Nanobody mutants against a molybdopterin synthase sulfur carrier subunit

The target is the molybdopterin synthase sulfur carrier subunit from Betaproteobacteria.

Target sequence: MIKVLFFAKLREELRINELDIEYKAEVASIRDLISYLRQEYQQIDNVKNIKAAVNQELVLDWDLSLNDGDEVAFFPPITGG

Starting nanobody, numbered sequentially along the chain: QVQLVESGGGLVQAGDSLRLSCAASGLTFSDYKMGWFRQAPGREREFVASINIYDIALYGTDSVKGRFAISRDNAKNTMYLQMNSLKPEDTAVYYCAAWEAEGGIDDVKYWGQGTQVTVSS

A model of the two together, with the target as the first chain:
Amino acid sequence: MIKVLFFAKLREELRINELDIEYKAEVASIRDLISYLRQEYQQIDNVKNIKAAVNQELVLDWDLSLNDGDEVAFFPPITGG
Amino acid sequence: QVQLVESGGGLVQAGDSLRLSCAASGLTFSDYKMGWFRQAPGREREFVASINIYDIALYGTDSVKGRFAISRDNAKNTMYLQMNSLKPEDTAVYYCAAWEAEGGIDDVKYWGQGTQVTVSS
Repeated sequence: MIKVLFFAKLREELRINELDIEYKAEVASIRDLISYLRQEYQQIDNVKNIKAAVNQELVLDWDLSLNDGDEVAFFPPITGG
Repeated sequence: QVQLVESGGGLVQAGDSLRLSCAASGLTFSDYKMGWFRQAPGREREFVASINIYDIALYGTDSVKGRFAISRDNAKNTMYLQMNSLKPEDTAVYYCAAWEAEGGIDDVKYWGQGTQVTVSS
């Protein structure tokens, strides 16, 4: 399973804190994972410049492989408020 | 004509397991995303689980996390929901659902009639 977390405006848009997704080759990178999620939750497109963290570390290369059991967080860019 | 027919519901004790089945006629499961919703009295219907045409399972709410497993047998045109460690809070009518392969979660195309699951303490 991959655990997916949503924060800030993404969580508000989706009204979901987290999802569990079966680990498969089709969702084995951040890029593939977000493409799958956009098909299920089209409201994700309302938030621009989404950032991702894997196991609480920011990840800039979305083509790197995820591992089964990984926690992936999606969130909008942090603003100074 | 498409029909989805749920079975396997009933009255059970807390801590028991149940397996729900959904049999389809008029559609081929391998062409559709399939899944389950549930509705408890006085509550809105909520997403439980789905399995897409690539067999990727998606599970909703925290309350079912780790206790339920969705699967399907395309040769039998049947989908299952294995429900373990049942709690009184799982008492609801459970609905089988089918979406187009590319459909978003809110765009259910076909609904079953529902099967009642009641969990007594």

All structures and binding effects described here come from computation, not from measurement.

1. The first mutant changes the binder from Y to H at position 54, A to P at position 57 and G to N at position 103. It scores far below the starting design, which remains the template. No reliable binding mode emerges. In the template, binder A57 forms a main-chain hydrogen bond with target E22, while binder Y54 and G103 only graze the target. Proline has no amide hydrogen to donate, making it a suspect, but this mutant cannot separate the three mutations.

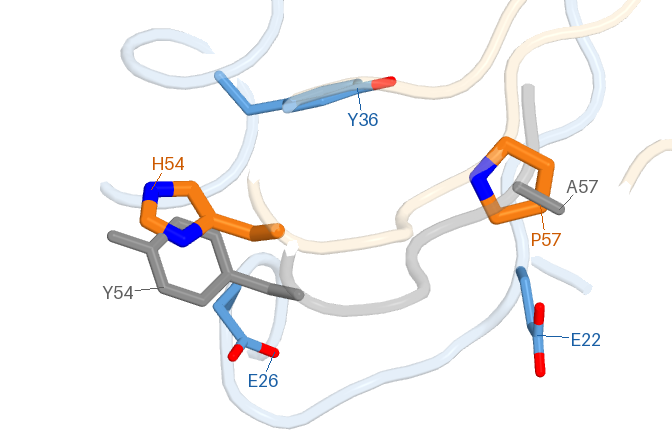
Binder A to P at position 57 and Y to H at position 54 near target E22, E26 and Y36, with old side chains gray, new ones orange and target residues blue. Throughout, dashed lines are the polar contacts of just the one model drawn; a bond that most other predictions lack is treated as absent in the text.

2. Mutating L to Y at position 58 is predicted to destabilize the complex severely. Binder L58, in CDR2, nestles against target L19, I21 and E40, whereas the tyrosine mutant cannot be placed with confidence. A rigid ring with a polar tip may fit poorly in this largely nonpolar spot. The template keeps leucine.

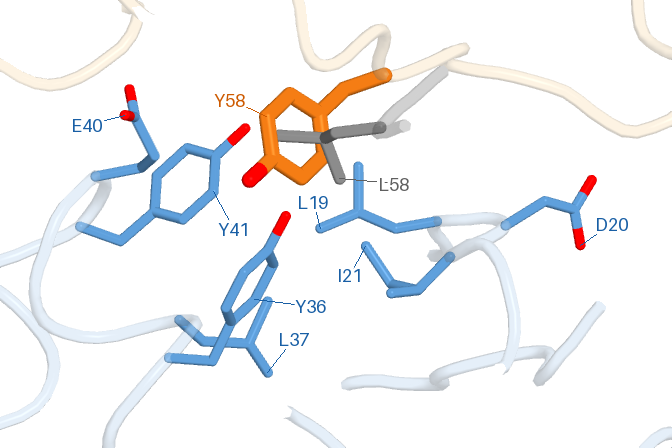
L to Y at binder position 58, with target L19, D20, I21, Y36, L37, E40 and Y41.

3. With A to L at position 57, the modelled interaction gets much weaker, and the mutation is dropped. The template's alanine lies against target E22 and hydrogen bonds to it through the backbone. Leucine could in principle make the same bonds, yet its pose is uncertain, which suggests that a larger side chain hinders this close approach.

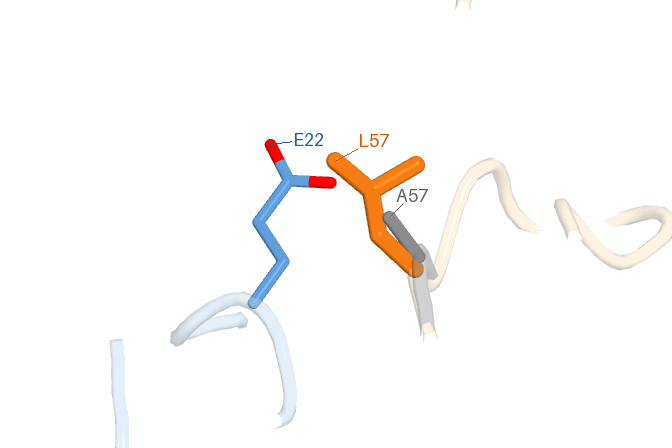
A to L at binder position 57, overlaid on the template's pose beside target E22.

4. L to I at position 58 is expected to reduce affinity sharply, so leucine stays. The model no longer settles on an arrangement that preserves the contacts with target L19, I21 and E40. Isoleucine matches leucine in size and greasiness but branches nearer the backbone, so the site appears to select for shape as well.

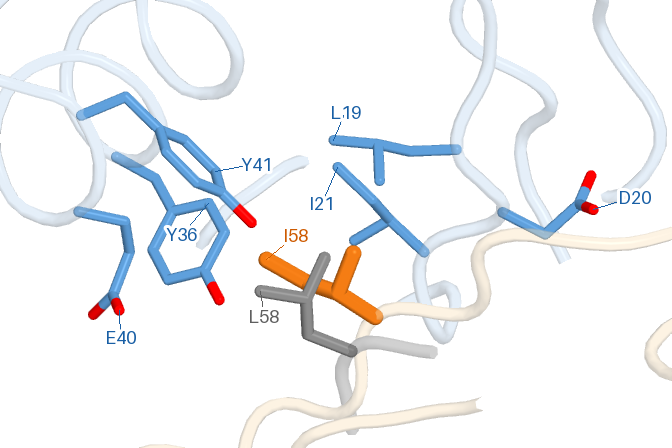
L to I at binder position 58, with target L19, D20, I21, Y36, E40 and Y41.

5. Changing D to T at position 31 is predicted to be harmless, scoring about level with the template. Neither residue at this CDR1 position keeps a lasting contact with the target, which probably explains why losing the charge matters so little. The mutation is not carried forward.

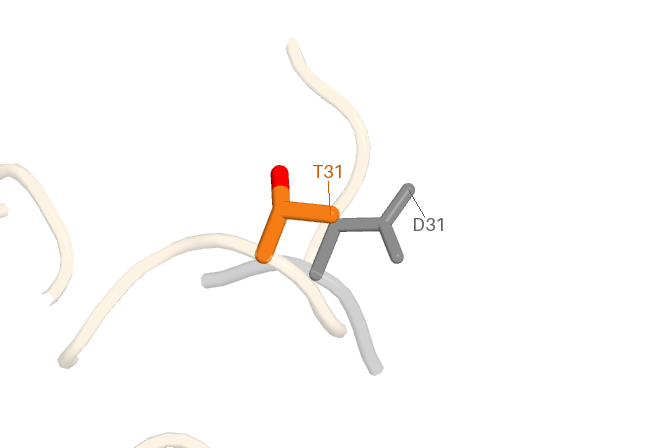
D to T at binder position 31, with no target residue near enough to draw.

6. The mutant with Y to E at position 59 scores below the template and is set aside. Binder Y59 rests on target M1 and pairs its backbone with target D20, on a strand. With glutamate, the binding mode becomes doubtful. The mutation removes a broad ring and puts a negative charge near target D20, and either could be costly.

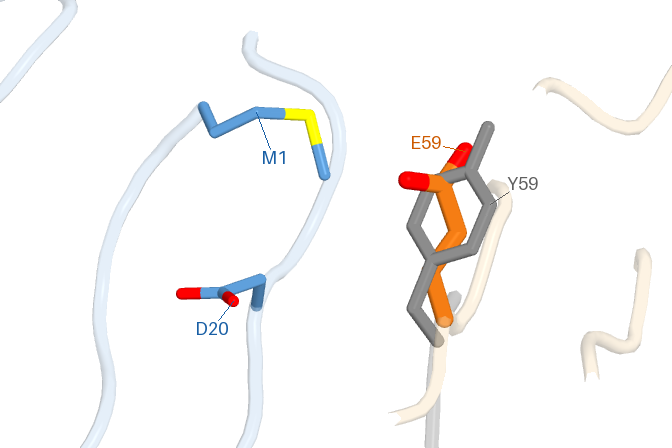
Y to E at binder position 59, with target M1 and D20.

7. G to H at position 104 is predicted to be harmful, and the template is unchanged. This CDR3 glycine skims target Q39, E40 and Q42, and the histidine mutant yields no trustworthy placement. The loop may need glycine's small size or backbone freedom to pass the target helix, though such light contacts cannot settle the reason.

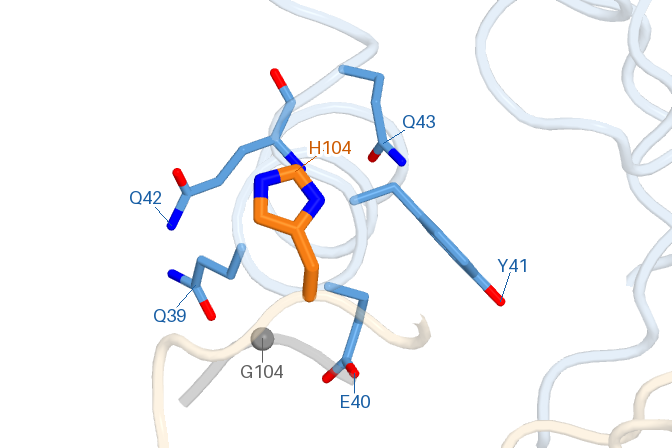
G to H at binder position 104, with target Q39, E40, Y41, Q42 and Q43.

8. Replacing W with R at position 99 is predicted to stabilize the complex. The CDR3 tryptophan makes no persistent contact, whereas arginine forms a salt bridge with target E40. That glutamate already pairs with binder K33 in the starting design, and a further long, positive side chain seems to complement it well. This mutant becomes the template.

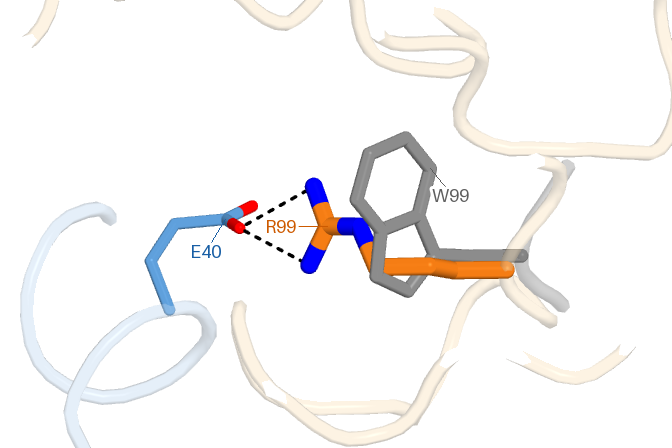
W to R at binder position 99, with target E40.

9. This mutant combines N to D at position 52, D to G at position 55 and I to V at position 56, and it scores above the template. Binder V56 keeps the isoleucine's contacts with target E26 and Y36 and also meets target K24. Binder position 52 still only brushes target Y36, and position 55 stays at the fringe of target E22 and K24.

Elsewhere, binder Y54 settles against target E26, binder L58 reaches target Y41, and the backbone of binder A101 hydrogen bonds to target Q39. Binder A57 loses a hydrogen bond to target E22 but retains the main-chain pairing. Smaller side chains may let CDR2 seat better, although no single mutation can be credited. All three enter the template.

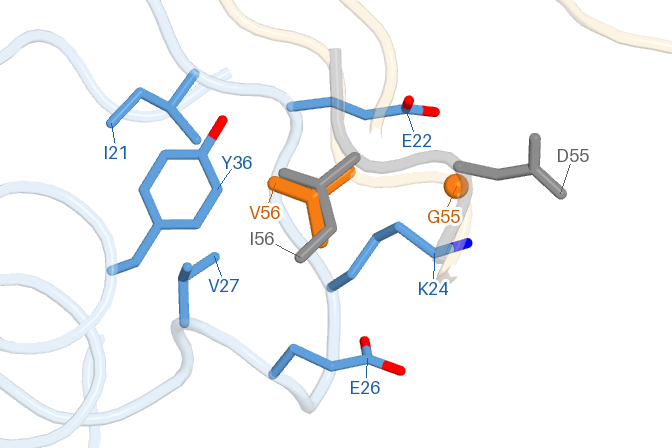
I to V at binder position 56 and D to G at position 55, with target I21, E22, K24, E26, V27 and Y36.

10. Y to K at position 54 is expected to enhance affinity, and the template adopts it. Lysine lies against target E26 as tyrosine did, while the hydrogen bond from binder A101 to target Q39 disappears. No salt bridge is seen, so the contacts alone do not explain the gain. A general attraction between the positive lysine and this acidic loop is a plausible cause.

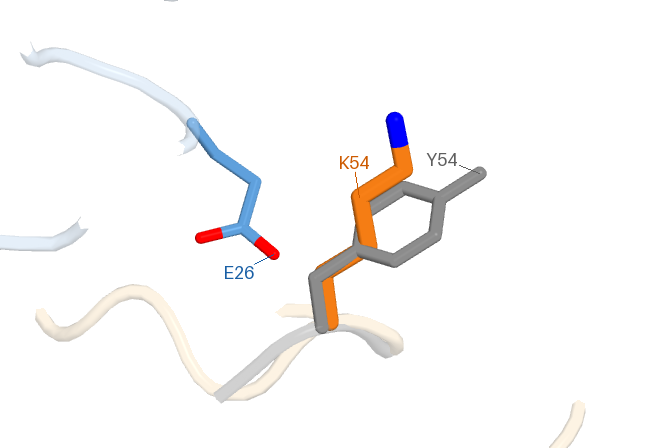
Y to K at binder position 54, with target E26.

11. Together, L to R at position 58, G to Y at position 103 and G to N at position 104 make the modelled interaction far weaker. The mutant has no dependable pose and is discarded. It puts a charge where binder L58 meets target L19, I21, E40 and Y41, and enlarges two glycines that skirt target Q39 and E40. Single mutations at positions 58 and 104 have already scored poorly, so the damage may have several sources.

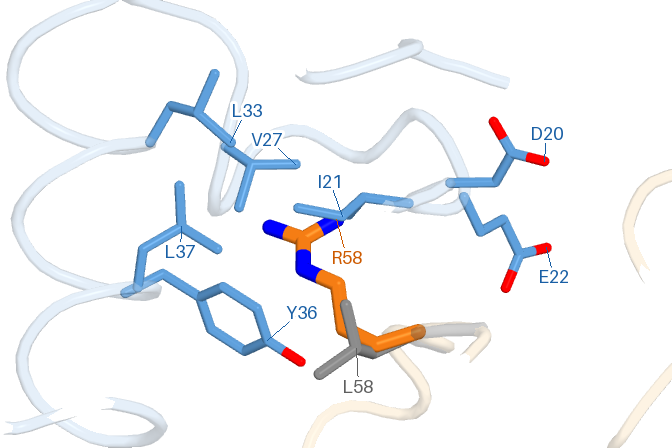
L to R at binder position 58, overlaid on the template's pose among target D20, I21, E22, V27, L33, Y36 and L37.

12. Y to F at position 59 leaves predicted affinity essentially unchanged. Like the template's tyrosine, phenylalanine lies against target M1 and D20 and keeps the main-chain hydrogen bond with D20. The hydroxyl therefore looks dispensable as long as the ring is present. The template retains tyrosine.

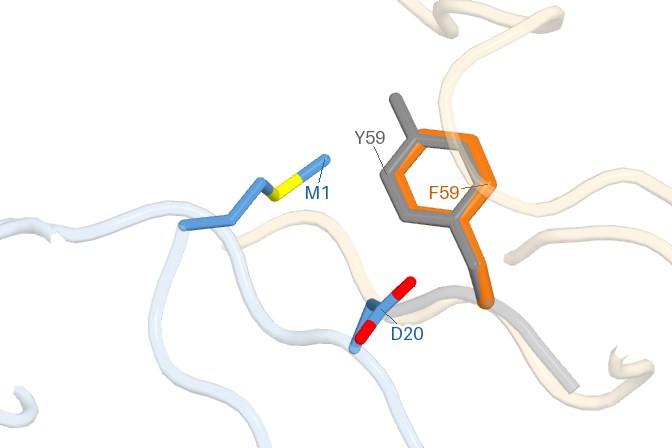
Y to F at binder position 59, with target M1 and D20.

13. The mutant carrying L to F at position 58 scores far below the template and is not kept. Phenylalanine preserves leucine's contacts with target L19, I21, E40 and Y41 and adds target Y36. The backbones of binder A101 and I105 also gain hydrogen bonds to target Q39 and E40, respectively. These contacts do not account for the drop. Together with the tyrosine and isoleucine results, it suggests that leucine's particular shape matters more than touching extra residues.

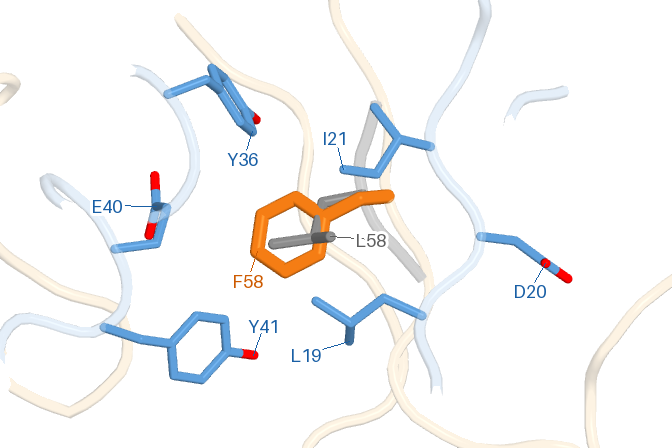
L to F at binder position 58, with target L19, D20, I21, Y36, E40 and Y41.

14. Combining D to E at position 52, A to Y at position 57 and Y to R at position 59 is predicted to be very harmful, and the template stands. Binder D52 has only a glancing contact with target Y36, but binder A57 and Y59 pair with the backbone of target E22 and D20. The mutant cannot be positioned reliably. Added bulk at 57 and loss of the ring at 59 both echo earlier setbacks, though neither is isolated here.

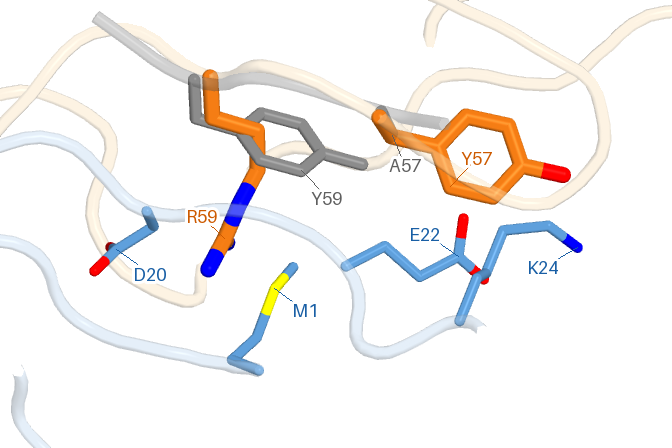
A to Y at binder position 57 and Y to R at position 59, overlaid on the template's pose with target M1, D20, E22 and K24.

15. A mutant with K to R at position 33, D to N at position 52 and R to W at position 99 is expected to reduce affinity greatly. Binder R33 keeps the salt bridge with target E40 but loses lysine's snug packing there, and binder W99 gives up its salt bridge altogether. Binder N52 grazes target Y36 and E40. Binder T61 gains a contact with target E18, and binder K65 no longer sits near the positive target K3, without rescuing the result. Weaker engagement of target E40 is a likely contributor, consistent with mutant 8. None of the three mutations is kept.

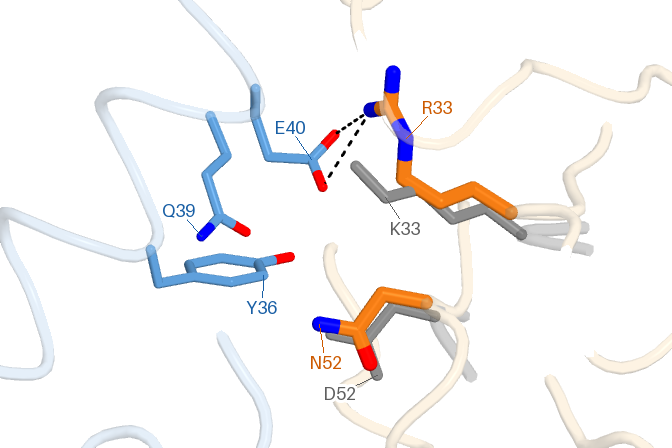
K to R at binder position 33 and D to N at position 52, with target Y36, Q39 and E40.

16. Y to N at position 59 is predicted to destabilize the complex strongly, so tyrosine remains. Asparagine keeps the main-chain hydrogen bond with target D20 but no longer packs against target M1 or D20. Since neutral asparagine and acidic glutamate both do poorly while phenylalanine is tolerated, the missing ring is the simplest shared explanation.

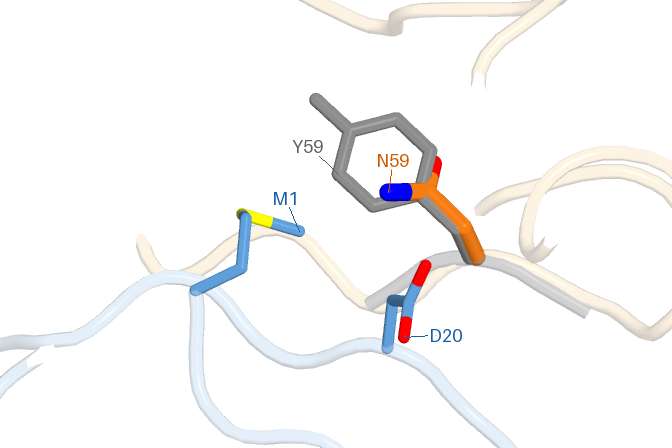
Y to N at binder position 59, with target M1 and D20.

17. With A to P at position 57 alone, the modelled interaction gets far weaker, and the template keeps alanine. No credible pose remains to preserve the pairing with target E22. Proline adds bulk, restricts the backbone and removes its hydrogen bond donor. It could thus have been enough to spoil mutant 1, although the other mutations there remain untested individually.

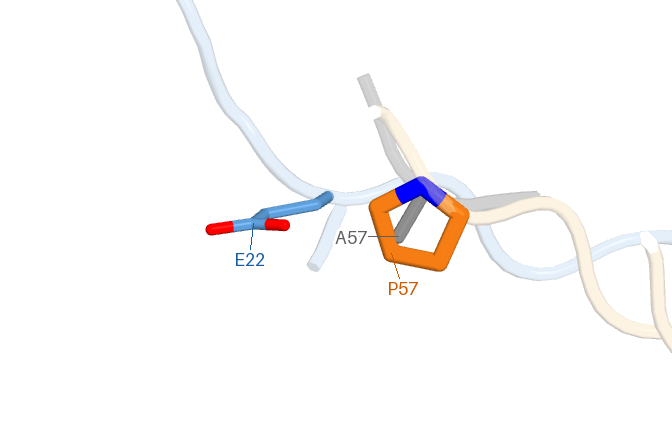
A to P at binder position 57, with target E22.

The best design overall is mutant 10, which scores far above the starting nanobody and has a confidently predicted interface. It carries N to D at position 52, Y to K at position 54, D to G at position 55, I to V at position 56 and W to R at position 99.

Final sequence: QVQLVESGGGLVQAGDSLRLSCAASGLTFSDYKMGWFRQAPGREREFVASIDIKGVALYGTDSVKGRFAISRDNAKNTMYLQMNSLKPEDTAVYYCAAREAEGGIDDVKYWGQGTQVTVSS

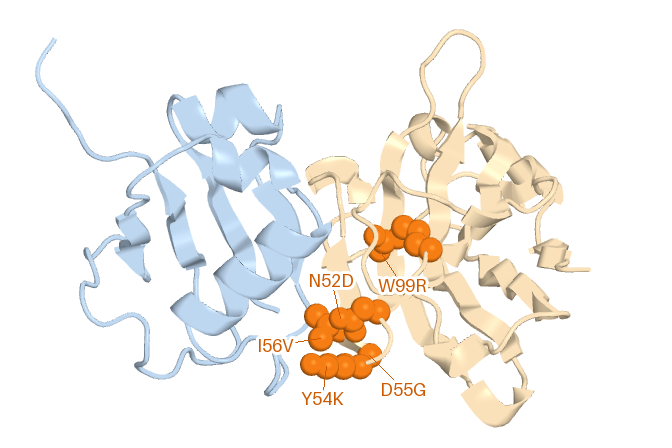
The whole final complex, with the target pale blue, the binder pale orange and side chains that differ from the start as orange spheres.

Against this target, the predictions favor a CDR2 that pairs its backbone with target D20 and E22, with closely specified side chains at binder positions 57 to 59. Position 57 suits small alanine, position 58 suits leucine against target L19, I21, E40 and Y41, and position 59 needs an aromatic ring, tyrosine or phenylalanine, over target M1 and D20.

They also favor positive charge facing the target's glutamates: binder K33 and R99 form salt bridges with target E40, and binder K54 lies against target E26. Binder V56 covers target E26 and Y36, though its benefit is predicted only together with binder D52 and G55. Binder I105, never varied, pairs with the backbone of target E40 and rests on target Y41.

The predictions argue against proline or bulk at binder position 57, isoleucine or aromatic rings at 58, and non-aromatic polar residues at 59. They also disfavor enlarging binder G104 or giving up the salt bridge from binder R99 to target E40.